User: My target is a glutaredoxin from Eubacteriales: MKDVLMFMTSWCPYCKKAFSMIDEVRGEKEAYKDVEIVTIDEDKERKYADTFDYYRVPTFYVDGEKVHEGAATIDNIRKVFELAVG

The starting design is this nanobody: QVQLQESGGGLVQPGGSLRLSCTASESTVGINRMGWYRQISGKERELVARIIIALDSIDYSDSVKGRFTITRDNTKNTVYLQMNSLKRGDTAVYYCNARRLTPRGSEDIWGQGTQVTVSS

The two are predicted to dock like this:
Amino acid sequence: MKDVLMFMTSWCPYCKKAFSMIDEVRGEKEAYKDVEIVTIDEDKERKYADTFDYYRVPTFYVDGEKVHEGAATIDNIRKVFELAVG
Amino acid sequence: QVQLQESGGGLVQPGGSLRLSCTASESTVGINRMGWYRQISGKERELVARIIIALDSIDYSDSVKGRFTITRDNTKNTVYLQMNSLKRGDTAVYYCNARRLTPRGSEDIWGQGTQVTVSS
């Protein structure tokens, strides 16, 4: 199972929608139940976030590869989960 | 660069207790797992207990369930392993481990280890 990293802010409406979609997609398959998504608030963790090459939130990395940046559809979120489970 | 520092090991009689500490040298941002492994002499390193941060869940090995408890103090970047009802079979070097997400992928960070000896 690959590690997932999501950059976000607490105020961003696209991030709020992504969290809702993450909850929904996690329930679609048993294999998704244990996908570990580390969420990083870029406003609180500026130095860490700045080591990554992105400029919009939400942004998803799977095992160090950026797989999505910006407003997300539910299919974008499904792809994140599929990449995590391999 | 994150480094892990363990403490709390020592000699104890069977049935006794010890509390191990592991402190990260810097912020634990990007760490998705923290926990303890041990190496019993002549065996491979094995999981004891770990916290899976993103899922807010804990894994224990079967050999320590009910006797050991892992906790985390986020304000001090520290995890603890409370070891109760110690048995001779718990004698090992205990290692702190953290798994950190970086732009190049995930990396495992290991402490130097602390000896726990259960002997009468």

How does it sit on the target?

Expert: All three binding loops take part. With residues numbered sequentially along each chain, not by an antibody scheme, CDR1 places Val29 against target Glu45 and Tyr48. Its Asn32 hydrogen-bonds to target Asp3 and Glu36, and its Arg33 forms a salt bridge with that glutamate. In CDR2, Ile52, Ala54 and Leu55 lie along the target's Asp34 to Val38 stretch.

In CDR3, Arg99 makes a salt bridge and Ser106 a hydrogen bond with target Asp3. Binder Leu101 rests on target Asp3, Leu5 and Val38, with a backbone hydrogen bond to Tyr48, while binder Pro103 meets target Thr51 and Phe52. All structures and binding effects described here come from a prediction model, not from laboratory measurement.

User: What happens with the binder replacements Leu101Phe and Ser106Lys?

Expert: With Leu101Phe and Ser106Lys, computed binding goes down sharply. The nanobody has no reliable placement, so new contacts cannot be read. Both original residues touch target Asp3, and larger side chains may not fit there, but neither replacement can be singled out. The start remains the working design.

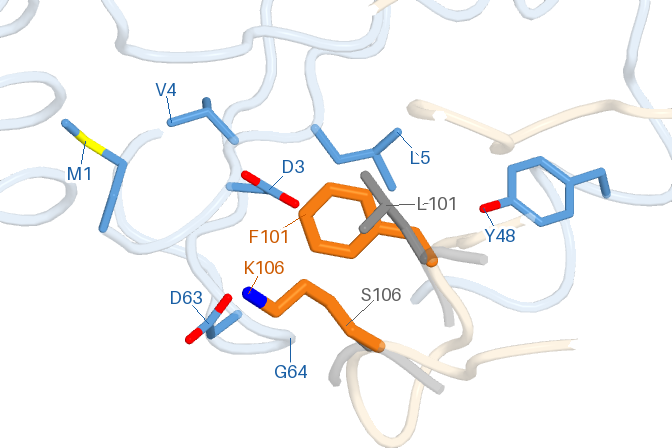
Leu101Phe and Ser106Lys near target Asp3, Leu5 and Tyr48, with old side chains gray, new ones orange and target residues blue. Throughout, dashed lines are the polar contacts of just the one model drawn; a bond that most other predictions lack is treated as absent in the text.

User: What about Leu55Phe?

Expert: Leu55Phe leaves computed binding about level. The ring keeps leucine's contacts with target Asp34 and Glu36 and adds Val35, without evident benefit. The working design keeps leucine.

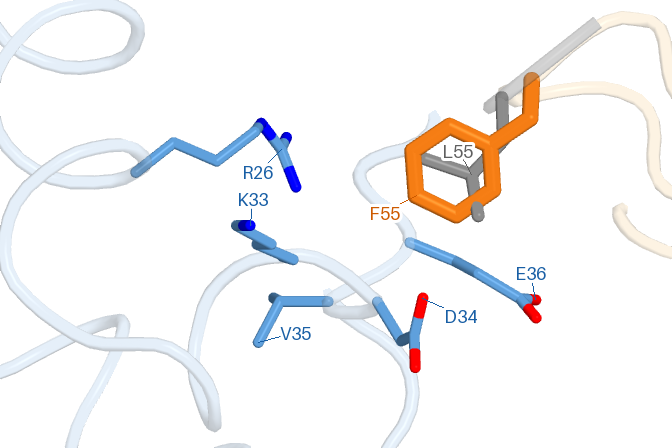
Leu55Phe beside target Asp34, Val35 and Glu36.

User: And Asn32Arg, Arg33Lys and Leu101Ile together?

Expert: That trio is predicted to bind far worse and is dropped. No dependable arrangement emerges. The original residues engage target Asp3, Glu36 and the patch around Leu5, so several neighboring contacts may be disturbed at once.

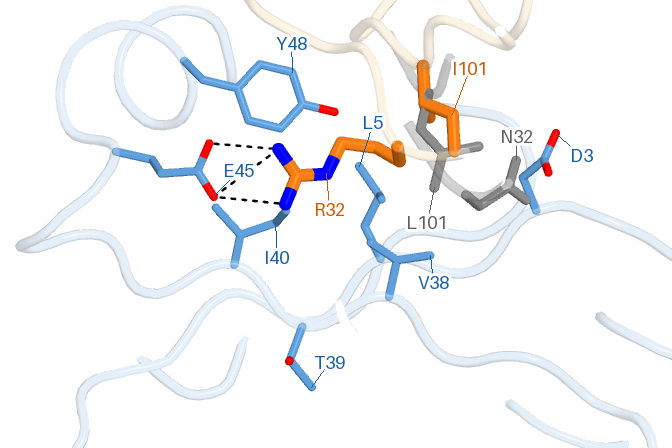
Leu101Ile and Asn32Arg near target Asp3, Leu5, Val38 and Tyr48.

User: What does Gly30Arg do?

Expert: Gly30Arg is predicted to diminish binding greatly, so glycine stays. It only grazes target Ile40 and Tyr48, yet with arginine the nanobody's placement becomes uncertain. Perhaps there is little room, or the loop needs glycine's backbone freedom.

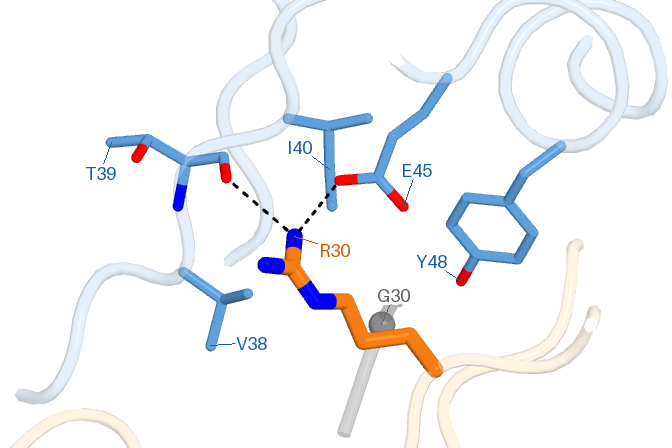
Gly30Arg near target Ile40, Glu45 and Tyr48.

User: How does Ser27His fare?

Expert: Ser27His scores about even with the working design and is not adopted. Serine just brushes target Glu45 and histidine makes no lasting contact, which suggests a peripheral position.

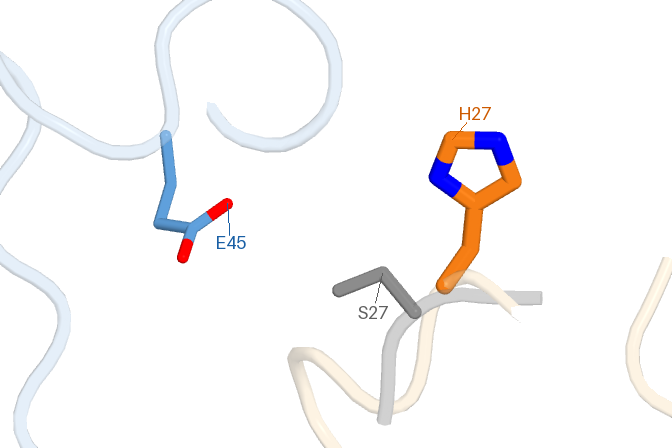
Ser27His beside target Glu45.

User: Suppose Leu55Phe comes with Pro103Ile?

Expert: With Leu55Phe and Pro103Ile, the modelled interface improves greatly, and this becomes the working design. Binder Phe55 touches target Arg26 and Val35 as well as Asp34 and Glu36. Binder Ile103 keeps proline's contact with target Phe52 and trades Thr51 for Tyr61, while binder Ser106 gains a backbone hydrogen bond to target Asp63.

Since Leu55Phe alone changes little, the gain probably depends on isoleucine, whose branched hydrocarbon suits two aromatic neighbors. The replacements may also cooperate.

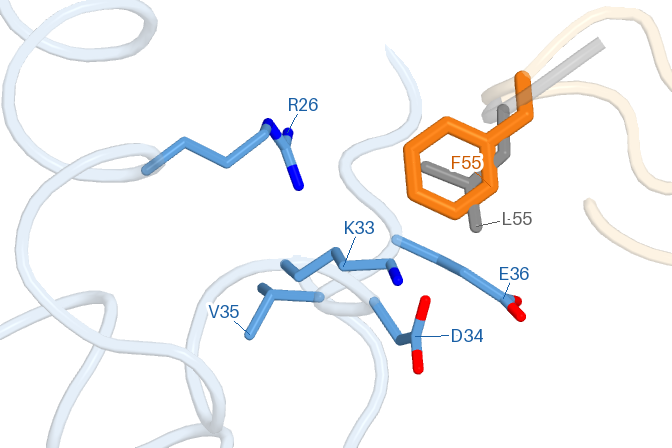
Leu55Phe beside target Arg26, Asp34, Val35 and Glu36.

User: What follows from Thr102Arg?

Expert: Thr102Arg scores below the working design and is set aside. Threonine skims target Phe52 and Gly64, and arginine adds only glancing contacts with Tyr48 and Thr51. Elsewhere CDR3 gains contacts with target Asp53 and Gly64, but binder Asn32 loses target Glu36 and Val38, and binder Ala54 loses target Ile37. Those losses may outweigh the gains.

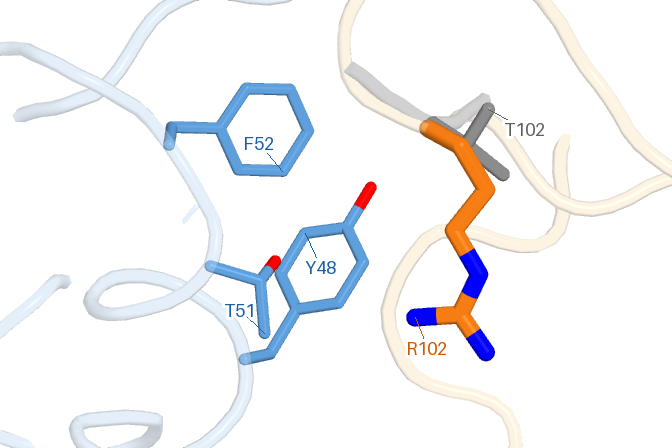
Thr102Arg near target Tyr48, Thr51 and Phe52.

User: And Ile103Leu?

Expert: Ile103Leu is predicted to bind worse, so isoleucine stays. Leucine still meets target Phe52 but misses Tyr61. As the two side chains are the same size, the position of the branch seems to matter.

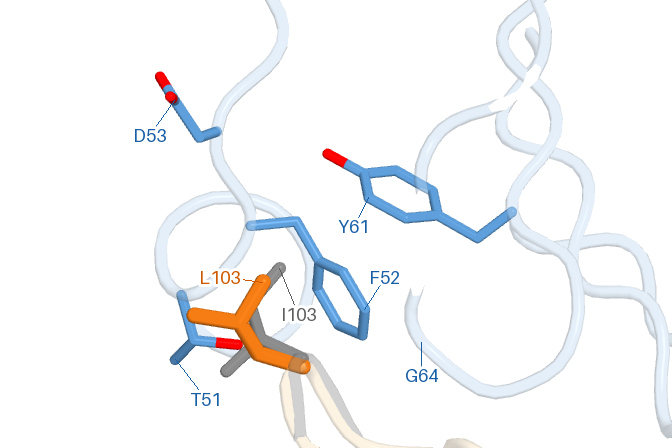
Ile103Leu near target Phe52 and Tyr61.

User: What does Asn32Ser do?

Expert: Computed binding goes up with Asn32Ser, which joins the working design. Asparagine hydrogen-bonds to target Asp3 and Glu36 and leans on Val38, whereas serine hardly reaches any of them. The contacts do not explain this gain.

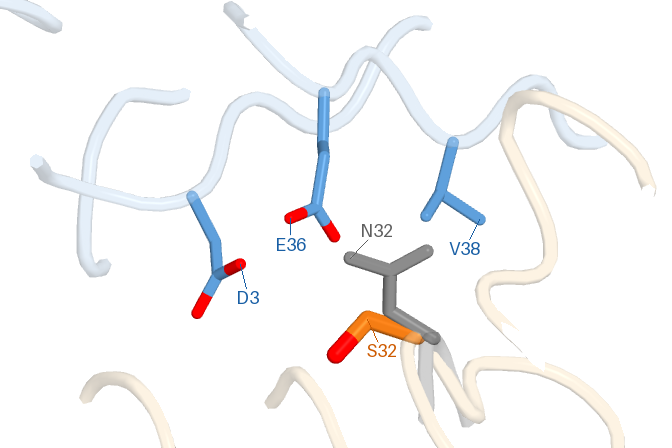
Asn32Ser near target Asp3, Glu36 and Val38.

User: How about Ala54Asn with Phe55Tyr?

Expert: The modelled interface deteriorates badly with this pair, and neither is kept. Alanine rests on target Glu36 and Ile37, whereas asparagine bonds to the Ile37 backbone and touches Val38. Tyrosine adds hydrogen bonds to target Arg26 and the Val35 backbone but loses Asp34. Meanwhile target Asp3 exchanges binder Ser106 for binder Ser32 and Arg33. The new bonds may not repay the cost of taking polar groups out of water, though either replacement could be responsible.

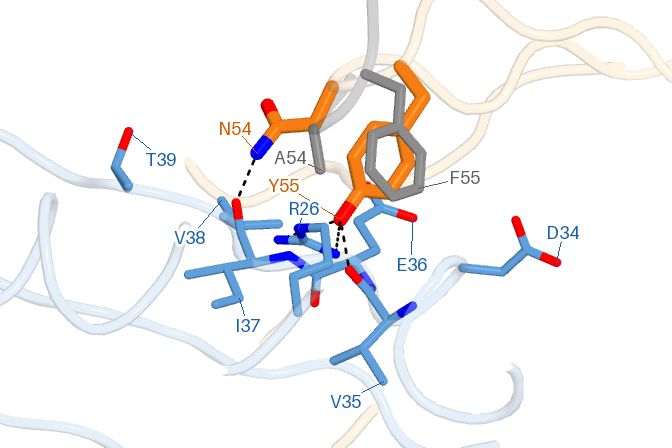
Ala54Asn and Phe55Tyr near target Arg26, Val35 and Ile37.

User: And Asp108Glu?

Expert: Asp108Glu is predicted to bind about equally well. Neither acidic side chain makes a persistent target contact from this part of CDR3, and the working design keeps aspartate.

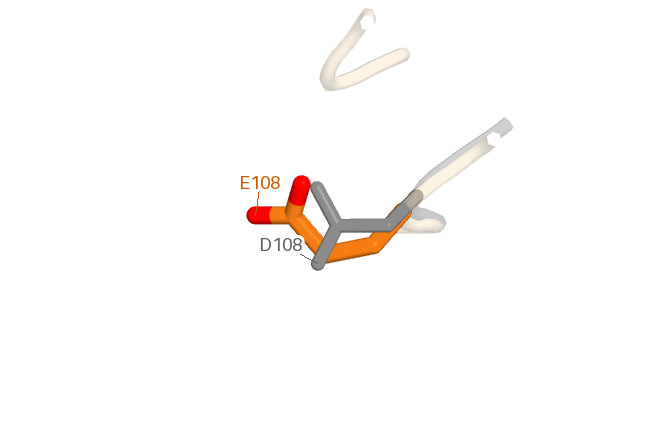
Asp108Glu, with no target residue close enough to be drawn.

User: What happens with Phe55Asp?

Expert: Phe55Asp scores far below the working design and is discarded. The ring's contacts with target Arg26, Asp34 and Glu36 vanish, and binder Ala54 lets go of target Glu36 and Ile37, although binder Arg33 gains a salt bridge to target Asp3. A short, negative side chain probably covers too little surface and is repelled by the two nearby acids.

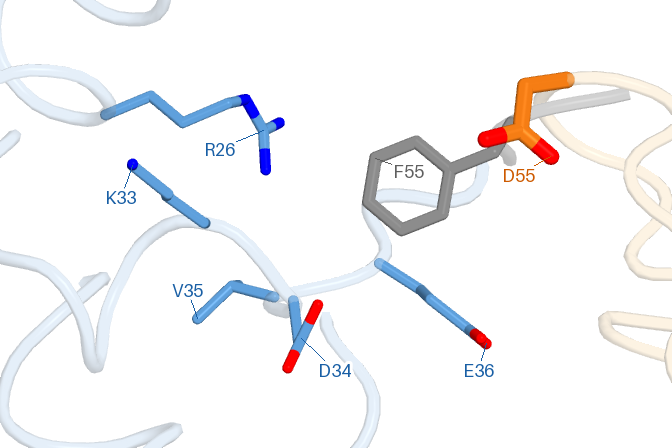
Phe55Asp near target Arg26, Asp34 and Glu36.

User: What about Phe55Gln with Ser106His?

Expert: Together they are predicted to diminish binding substantially, and both are left out. Glutamine touches target Asp34 through Glu36 and bonds to the Val35 backbone, but loses Arg26. Histidine gives up serine's hydrogen bonds to target Asp3 and Asp63. Either loss could matter, despite new contacts from binder Arg33 to target Asp3 and binder Ala54 to target Val38.

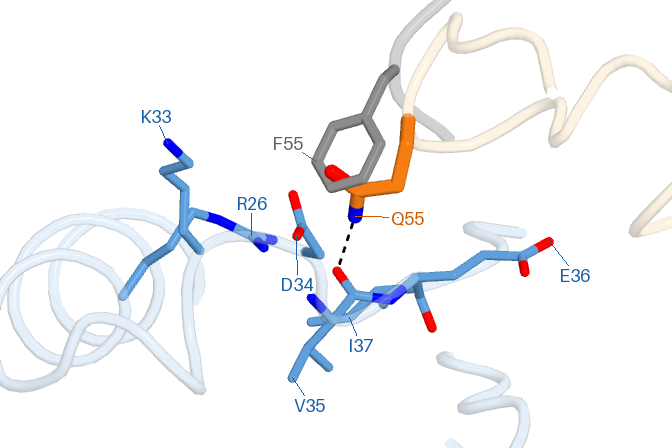
Phe55Gln near target Arg26, Asp34, Val35 and Glu36.

User: How do Arg33Tyr and Ser106Asn fare?

Expert: Computed binding goes down steeply with these two, so the working design stands. Tyrosine forfeits arginine's salt bridge to target Glu36 and finds no stable partner. Asparagine keeps the backbone bond to target Asp63 but loses Asp3. Binder Ser32 picks up that aspartate, and binder Ala54 gains a backbone bond to target Glu36 while losing Ile37. Removing a positive charge from this acidic surface is a plausible cause, though it is not isolated.

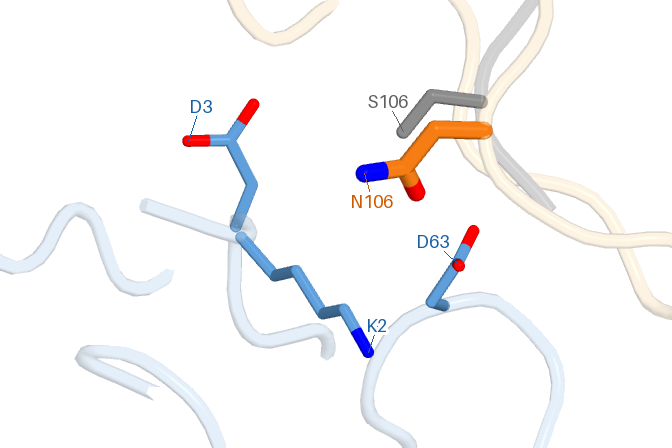
Ser106Asn near target Lys2, Asp3 and Asp63.

User: What about Thr28Ala, Arg100Leu and Thr102Arg?

Expert: This combination is predicted to boost binding, and all three enter the working design. Binder position 28 has no regular contact before or after, Leu100 loses arginine's faint touch on target Tyr48, and binder Arg102 only skims target Tyr48, Phe52 and Gly64. Binder Arg104 gains a backbone-to-backbone hydrogen bond with target Gly64, while binder Ser106 loses its bond to target Asp63.

CDR3 may settle differently, but the Gly64 bond also appears with Thr102Arg alone, which scores below its parent design. The contacts therefore leave the gain unexplained, and no single replacement earns the credit.

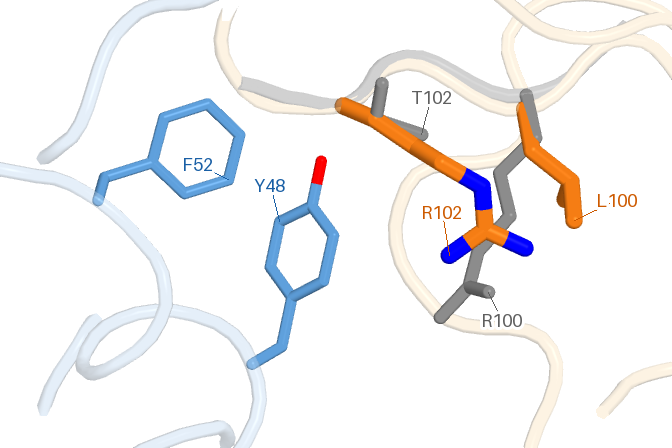
Thr102Arg and Arg100Leu near target Tyr48 and Phe52.

User: And Phe55Leu, Leu100Lys and Ile103Pro?

Expert: That design is predicted to bind far worse and is not retained. Lysine gains contact with target Tyr48, but leucine loses target Arg26 and Val35, proline loses target Tyr61, and binder Ala54 slips off target Ile37. Undoing the favorable pair at binder positions 55 and 103 is a likely cause, though lysine may contribute.

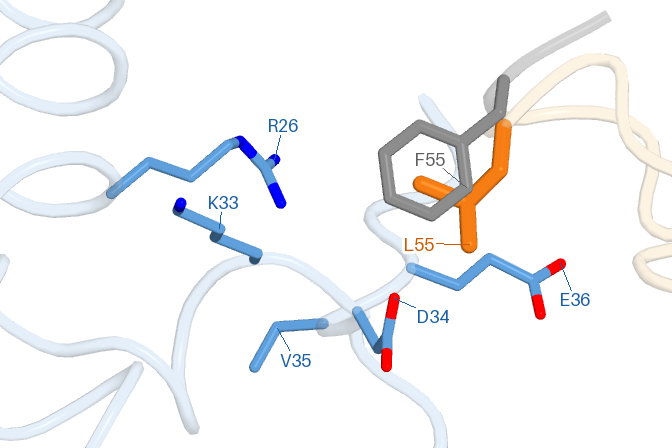
Phe55Leu near target Arg26, Asp34, Val35 and Glu36.

User: Which design comes out best overall?

Expert: The one carrying Thr28Ala, Asn32Ser, Leu55Phe, Arg100Leu, Thr102Arg and Pro103Ile. It is predicted to bind far better than the start, with a confidently modelled interface.

Its sequence is: QVQLQESGGGLVQPGGSLRLSCTASESAVGISRMGWYRQISGKERELVARIIIAFDSIDYSDSVKGRFTITRDNTKNTVYLQMNSLKRGDTAVYYCNARLLRIRGSEDIWGQGTQVTVSS

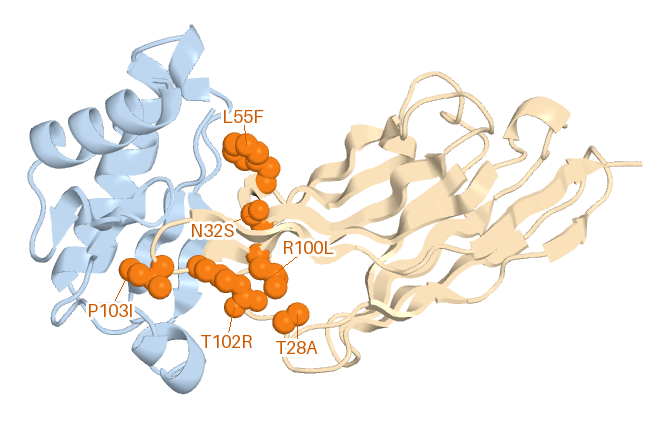
The whole final complex, with the target pale blue, the binder pale orange and side chains that differ from the start as orange spheres.

User: What does this target want from a binder?

Expert: The predictions favor positive charges facing its acids, surrounded by nonpolar packing. Binder Arg33 pairs with target Glu36, and binder Arg99 with target Asp3. Binder Leu101 covers target Leu5 and Val38, binder Val29 meets target Glu45 and Tyr48, and binder Ile52 and Ala54 rest against target Glu36.

The largest computed gain comes from isoleucine at binder position 103, spanning target Phe52 and Tyr61, together with phenylalanine at 55, lying across target Arg26 and Asp34 through Glu36. At binder position 32, small serine is favored over asparagine.

On the binder, the predictions argue against arginine in place of Gly30, aspartate at 55 and leucine at 103. Designs that alter Arg33, Ala54, Leu101 or Ser106 also score far lower, though always with other replacements present, so keeping those residues is a precaution. Extra hydrogen bonds alone are no reliable route to better predicted binding on this surface.